# A nanobody against a cotton X8 domain

A leucine just beyond a helix of the target, an X8 domain-containing protein from Gossypium, lies among side chains from the starting nanobody's framework, CDR1 and CDR3.

Target sequence: MKPGQPLPKPVQPMPSPPADNAKKFCVPKPEATDAQLQNNLDYACGQGIDCRPIQAGGVCVEPATVRSRAAFAMNSYFKSKLGVDSACDFGGTGQLTTVDPSYGNCRYV

Starting nanobody: QVQLQESGGGLVQTGGSLRLSCKASGRTFSTFQMAWSRQAPGKQREFVASITRSGGSTYYSGSVKGRFTVSRDNAKETVYLQMNDLKPEDSAVYYCAAVNFSNSRYSVTYEIYWGRGTQVTVSS

Predicted structure:
Amino acid sequence: MKPGQPLPKPVQPMPSPPADNAKKFCVPKPEATDAQLQNNLDYACGQGIDCRPIQAGGVCVEPATVRSRAAFAMNSYFKSKLGVDSACDFGGTGQLTTVDPSYGNCRYV
Amino acid sequence: QVQLQESGGGLVQTGGSLRLSCKASGRTFSTFQMAWSRQAPGKQREFVASITRSGGSTYYSGSVKGRFTVSRDNAKETVYLQMNDLKPEDSAVYYCAAVNFSNSRYSVTYEIYWGRGTQVTVSS
């Protein structure tokens, strides 16, 4: 091992990276309607999100409700947009939570 | 296990252009989706743009669509952000991100690595 520190820190000031220490999830608000949530689901899955987990044979297919499927799709979209808070808006129908919405083999990220 | 270094930021006049670069080192670059975000002082972080592993699809926030173009060169392990028609509200620190986001019928995984950022300042 070389004497001293393995690598010096850069000497110039560096901007801090975006930080989010709390794990956040994007889920529907309780007042969101099934019509709104169907729109959210279709939008998210149409934006390059792999929605196989909520399709036949997927670990998130049950319960087969629009609310459950929308929650998965909205959270996947939110993460695909780097977890920025505005990606959870969905026209006012999304809310952020730190409560992990995972269940059974359906693991939210 | 991937390090990201942005460059190309600076001061530019309204209506001007800049090209940001983000060089990756470490793990295999081609396995990551690449993205740009930005954050201005006192504001929430914003998504700017992303590009798939192959470069086949690109996605933009509404505020930059039509003005910014994301691209990648996997041989050079570099992602780019071409910023045209810059406005004062585009002033921010721009961050590169490498994302491994995988869904399958059987699992969902997510890894994200952030660069250190580069300052862009657009003057009136």

That leucine is target Leu82, with numbering sequential along each chain rather than by an antibody scheme. All structures and binding outcomes here are computed, and none is measured. Each variant is compared with its parent, the best design up to that point.

## CDR3 and the target's helical face

Binder Phe101 rests against target Ser76, Lys79 and Ser80, while binder Thr109 grazes target Val109. After p.Phe101Tyr and p.Thr109Ser, does the nanobody bind more or less avidly?

Far less avidly, the prediction suggests, and no reliable pose emerges. The added hydroxyl may not fit against the helix, but this variant cannot separate the two replacements.

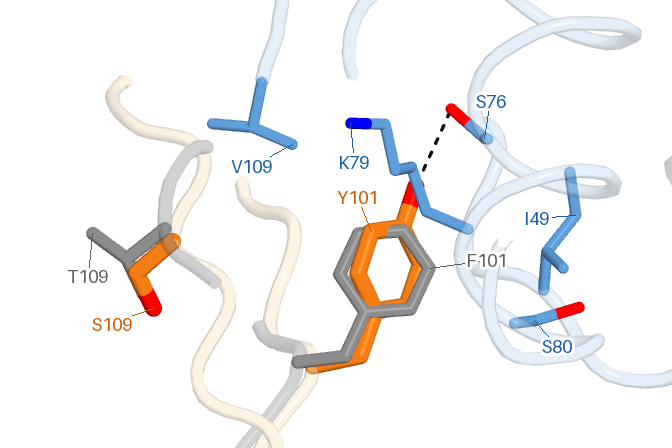
Replacements p.Phe101Tyr and p.Thr109Ser near target Ser76, Lys79, Ser80 and Val109, with old side chains gray, new ones orange and target residues blue. Here and below, any dashes link polar atoms that lie close in one sampled model; the text goes by what most predictions agree on, which may be fewer bonds.

Binder Ser50 brushes target Lys81, and binder Asn103 contacts target Pro53 and hydrogen-bonds with Asp50 and Arg52. Does pairing p.Ser50Asp with p.Asn103Arg improve or worsen binding?

It greatly worsens predicted binding, leaving the nanobody without a dependable placement. A long cation may sit poorly beside target Arg52, though the new aspartate could equally be responsible.

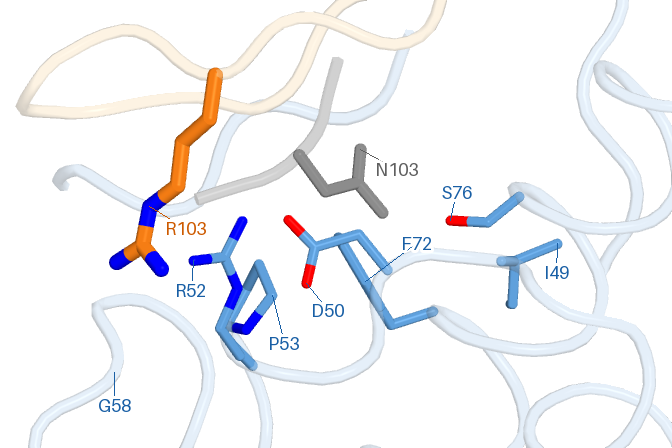
Replacement p.Asn103Arg near target Asp50, Arg52 and Pro53.

Binder Val99 makes only glancing contact with target Leu82. Does p.Val99Leu weaken or strengthen the grip?

It strengthens the modelled grip, and this variant becomes the parent. Leu99 lies against target Ser80, so its extra reach probably fills space at the end of the helix. The gain comes even though binder Asn103 loses contacts with target Asp50 and Arg52, and binder Arg105 loses one with Gly57.

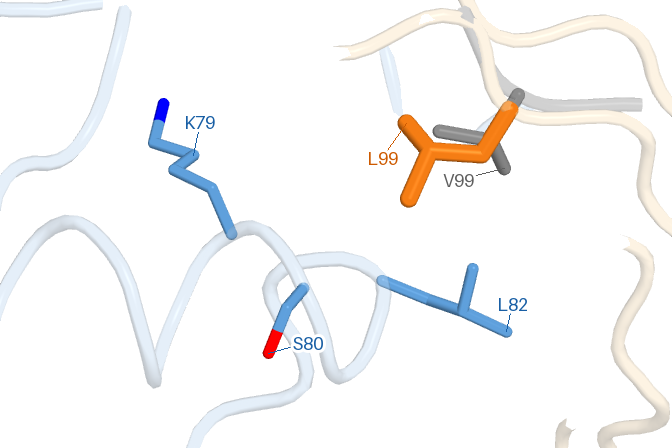
Replacement p.Val99Leu beside target Lys79, Ser80 and Leu82.

Binder Val108 and Tyr110 both lean on target Val109, and the tyrosine also meets target Lys79 and hydrogen-bonds to its backbone. Is the effect of p.Val108Pro with p.Tyr110Asp on affinity positive, negative or null?

Strongly negative, as computed, with no trustworthy pose. Proline restricts the backbone and aspartate puts charge where a ring covered nonpolar atoms, so either could disrupt this stretch.

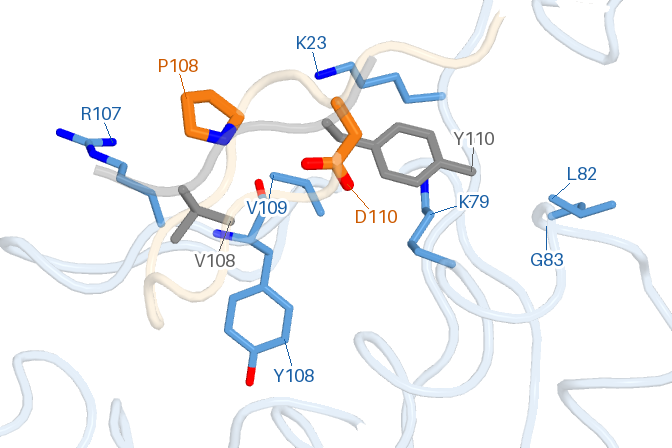
Replacements p.Val108Pro and p.Tyr110Asp, laid onto the parent's pose, near target Lys79, Leu82 and Val109.

## Contacts across the three CDRs

Binder Ser50 lies at the edge of target Lys81, and binder Tyr59 sits against target Gln47. With p.Ser50Glu and p.Tyr59Phe, is binding more or less avid?

Much less avid, in the model. Glu50 forms a salt bridge with target Lys81, and Phe59 now contacts that lysine too. These contacts do not explain the drop, although the cost of stripping water from a carboxylate, or the missing tyrosine hydroxyl, might.

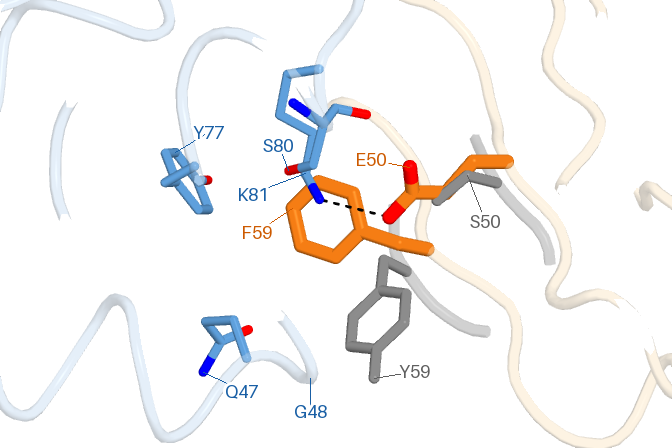
Replacements p.Ser50Glu and p.Tyr59Phe near target Gln47 and Lys81.

In the parent, binder Phe101 covers target Ser76, Lys79, Ser80 and Val109, and binder Asn103 touches target Phe72. Can you tell whether p.Phe101Asn with p.Asn103Phe improves or worsens binding?

It worsens predicted binding. Phe103 reaches target Asp50, Pro53, Phe72 and Val109, but Asn101 only skims the surface its predecessor covered. A ring farther along the loop apparently cannot substitute for one against the helix.

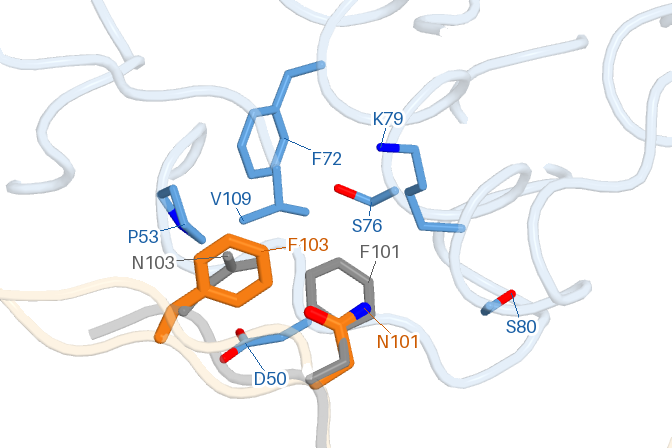
Replacements p.Phe101Asn and p.Asn103Phe among target Asp50, Pro53, Phe72, Ser76 and Lys79.

Binder Gln33, in CDR1, just reaches target Ser80. Would p.Gln33Leu weaken or strengthen the grip?

It weakens the computed grip. The pose shifts and Leu33 finds no lasting partner, although binder Asn103 and Arg105 gain contacts. In this setting, the leucine may add greasy surface without burying it.

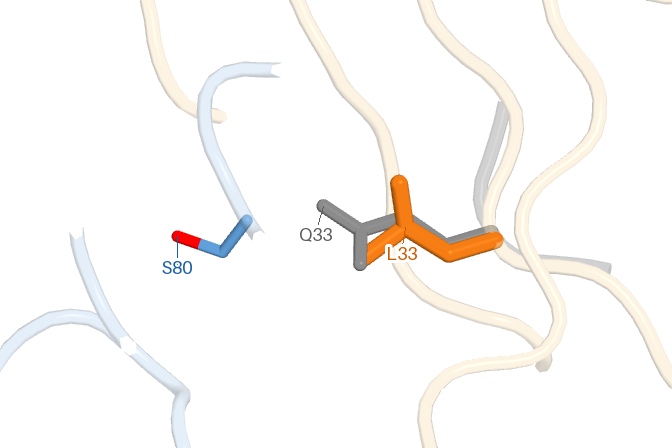
Replacement p.Gln33Leu near target Ser80.

Binder Arg105 hydrogen-bonds to the backbone of target Gly57, while binder Tyr110 bonds to the backbone of target Lys79 and contacts Val109. Is the effect of p.Arg105Tyr with p.Tyr110Arg positive, negative or null?

Predicted affinity takes a large negative turn, and the complex has no credible arrangement. Arg110 would bring positive charge close to target Lys79, but losing the binder's Arg105 may also matter.

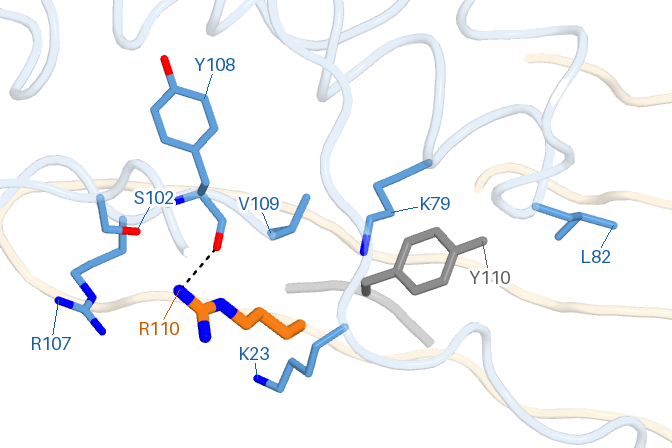
Replacement p.Tyr110Arg near target Lys79, Arg107 and Val109.

Binder Tyr59 contacts target Gln47, and binder Ala97 nestles against target Leu82. After p.Tyr59Trp and p.Ala97Thr, does the nanobody bind more or less avidly?

Far less avidly, the model indicates. Trp59 only grazes target Gln47 and Lys81, while Thr97 keeps the Leu82 contact. Both side chains are larger than before, and either may hinder close seating.

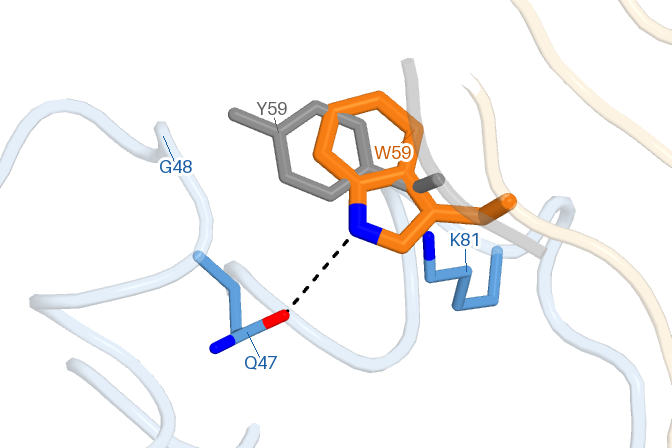
Replacement p.Tyr59Trp near target Gln47, Gly48 and Lys81.

## The CDR3 stem and its neighbors

Binder Thr109 has only a light contact with target Val109. Does p.Thr109Ser alone improve or worsen binding?

It worsens the binding prediction. Ser109 touches just as lightly, but the pose shifts, and binder Asn103 and Arg105 regain contacts. Direct contacts offer no explanation; threonine's branched side chain may help hold CDR3 in shape.

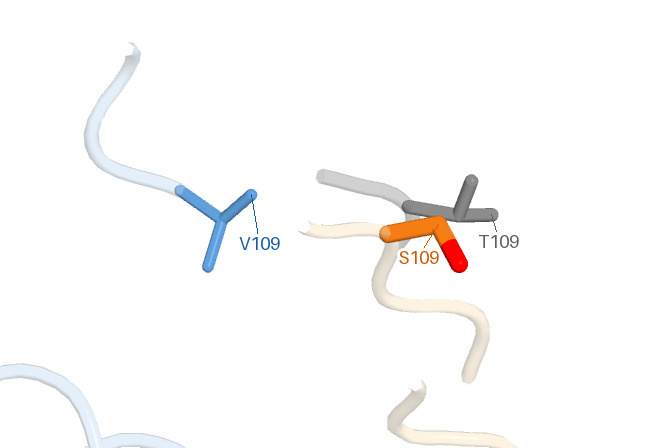
Replacement p.Thr109Ser beside target Val109.

At the same position, where threonine skims target Val109, does p.Thr109Asn weaken or strengthen the grip?

It weakens the predicted grip. Asn109 remains marginal to the interface, the pose moves, and binder Phe101 loses target Lys79 and Val109. Like serine, asparagine lacks threonine's branch next to the backbone, which fits a structural role for this position.

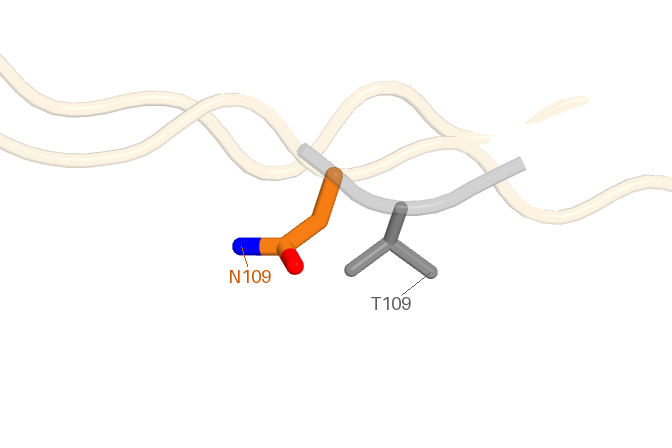
Replacement p.Thr109Asn, with no target residue close enough to be drawn.

Binder Leu99 rests on target Ser80, and binder Tyr110 engages target Lys79 and Val109. Is the effect of p.Leu99Ile with p.Tyr110His positive, negative or null?

Markedly negative in the calculation, which settles on no convincing pose. Isoleucine branches early, like the original valine, and histidine is smaller and more polar than tyrosine. Either could loosen the fit.

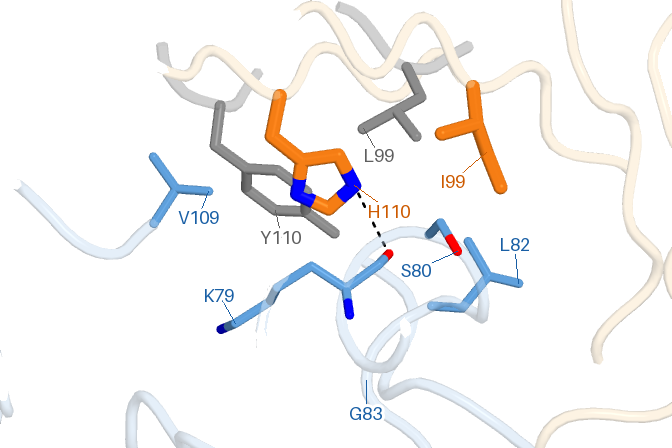
Replacements p.Leu99Ile and p.Tyr110His near target Lys79, Ser80, Leu82 and Val109.

Binder Thr109 brushes target Val109, while Tyr110 lies against that valine and target Lys79, bonding to the lysine's backbone. After p.Thr109Ser and p.Tyr110Leu, is binding more or less avid?

Less avid, by prediction. Leu110 keeps both neighbors without the hydrogen bond, and Ser109 stays peripheral. In a shifted pose, binder Phe47 gains target Val84, binder Ser50 bonds to Lys81, and Leu99 reaches Leu82. Since p.Thr109Ser is unfavorable alone, the leucine need not be at fault.

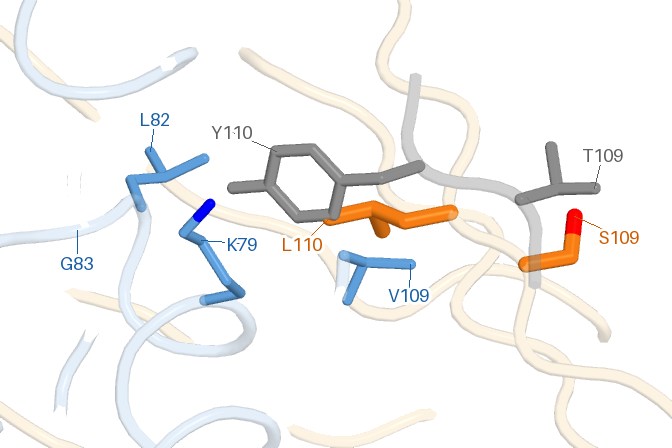
Replacements p.Thr109Ser and p.Tyr110Leu near target Lys79, Leu82 and Val109.

Binder Gln33 grazes target Ser80, and binder Tyr110 holds its contacts with target Lys79 and Val109. Does combining p.Gln33Leu with p.Tyr110Leu improve or worsen binding?

It improves predicted binding, and both replacements pass into the new parent. The pose shifts, with Leu33 against target Gly48 and Leu110 against Lys79 and Val109. Binder Phe47 gains target Val84, while binder Ser50 and Arg53 hydrogen-bond to Lys81 and the Gly48 backbone, respectively. Binder Tyr59, Ala97 and Phe101 lose their respective contacts with target Gln47, Leu82 and Lys79.

Leu33 is unfavorable alone, so Leu110 may permit a seating that gives it a partner. Without a variant carrying only p.Tyr110Leu, the credit stays with the pair.

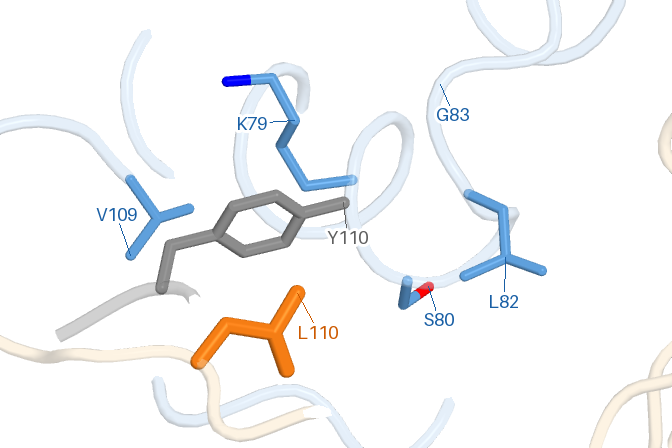
Replacement p.Tyr110Leu near target Lys79, Ser80, Leu82 and Val109.

## CDR2 and the CDR3 tip

In this parent, binder Thr52 contacts target Gln47, and binder Tyr106 lies against target Asn105. Does p.Thr52Arg with p.Tyr106His weaken or strengthen the grip?

It greatly weakens the modelled grip. Arg52 of the binder only brushes target Gly48, and His106 hardly reaches target Val59. The pose moves, and binder Ser50, Ser57 and Tyr59 lose hydrogen bonds to target Lys81, Gln47 and Ser86. The long arginine may displace CDR2, though the histidine could contribute.

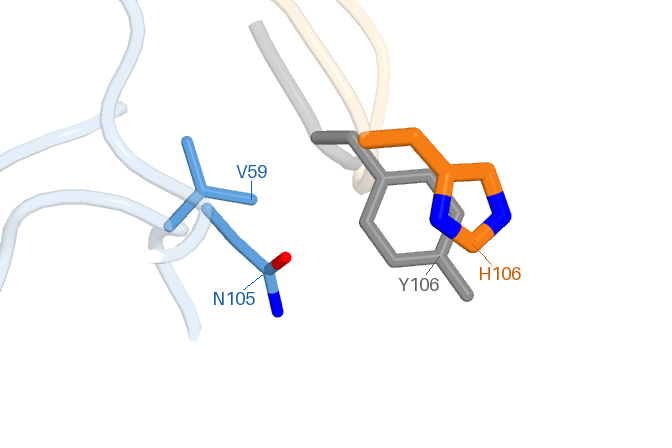
Replacement p.Tyr106His near target Val59 and Asn105.

With binder Tyr106 again resting on target Asn105, is the effect of p.Tyr106Arg positive, negative or null?

Negative, as computed. Arg106 makes only faint contact with target Val59 and Asn105, and binder Tyr59 loses its hydrogen bond to the target Ala87 backbone. Tyrosine's broad ring probably covers this patch better than either arginine or histidine.

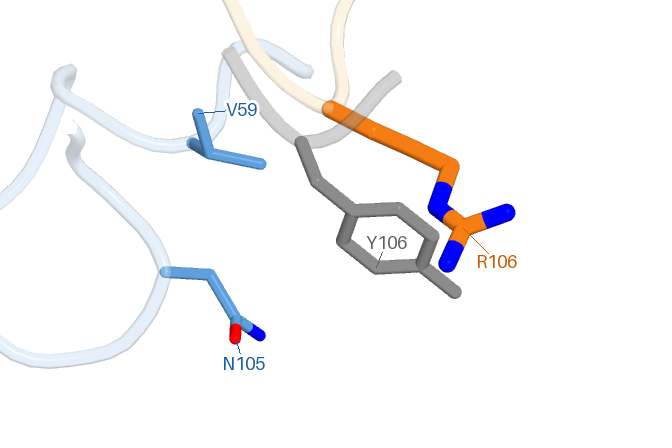
Replacement p.Tyr106Arg near target Val59 and Asn105.

## The interface as a whole

The best design carries p.Gln33Leu, p.Val99Leu and p.Tyr110Leu. It is predicted to bind far better than the starting nanobody, with a confidently modelled interface.

Final nanobody: QVQLQESGGGLVQTGGSLRLSCKASGRTFSTFLMAWSRQAPGKQREFVASITRSGGSTYYSGSVKGRFTVSRDNAKETVYLQMNDLKPEDSAVYYCAALNFSNSRYSVTLEIYWGRGTQVTVSS

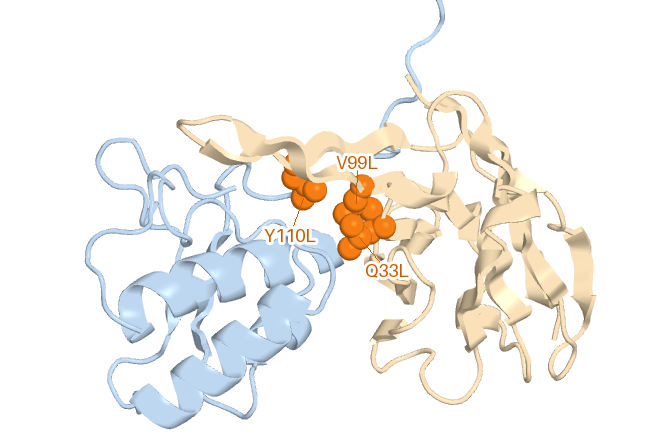
The final complex, with the target pale blue, the binder pale orange and side chains that differ from the start as orange spheres.

The predictions favor nonpolar cover over the target's helix and the loop after it. Binder Ala35, Phe47 and Leu99 surround target Leu82, Phe101 lies on Ser76 and Ser80, and Leu110 meets Lys79 and Val109. Leu33, against target Gly48, is favored in company with Leu110. Farther along, binder Val108 covers target Pro53 and Phe72, and Tyr106 supplies a ring for Asn105.

Around this core, the model favors mostly neutral hydrogen-bonding groups: binder Ser50 for target Lys81, Ser57 for Gln47, and Tyr59 for Ser86 and Ala87. Threonine is preferred at binder position 109, despite its minimal contact.

The predictions argue against new charges at binder positions 50, 52, 103, 106 and 110, extra bulk at 59 and 97, and replacing Phe101. Of these, only the charge at 106 is tested alone, so the rest are cautions drawn from paired changes. On this target, close nonpolar fit and a well-seated CDR3 appear to count for more than an added salt bridge.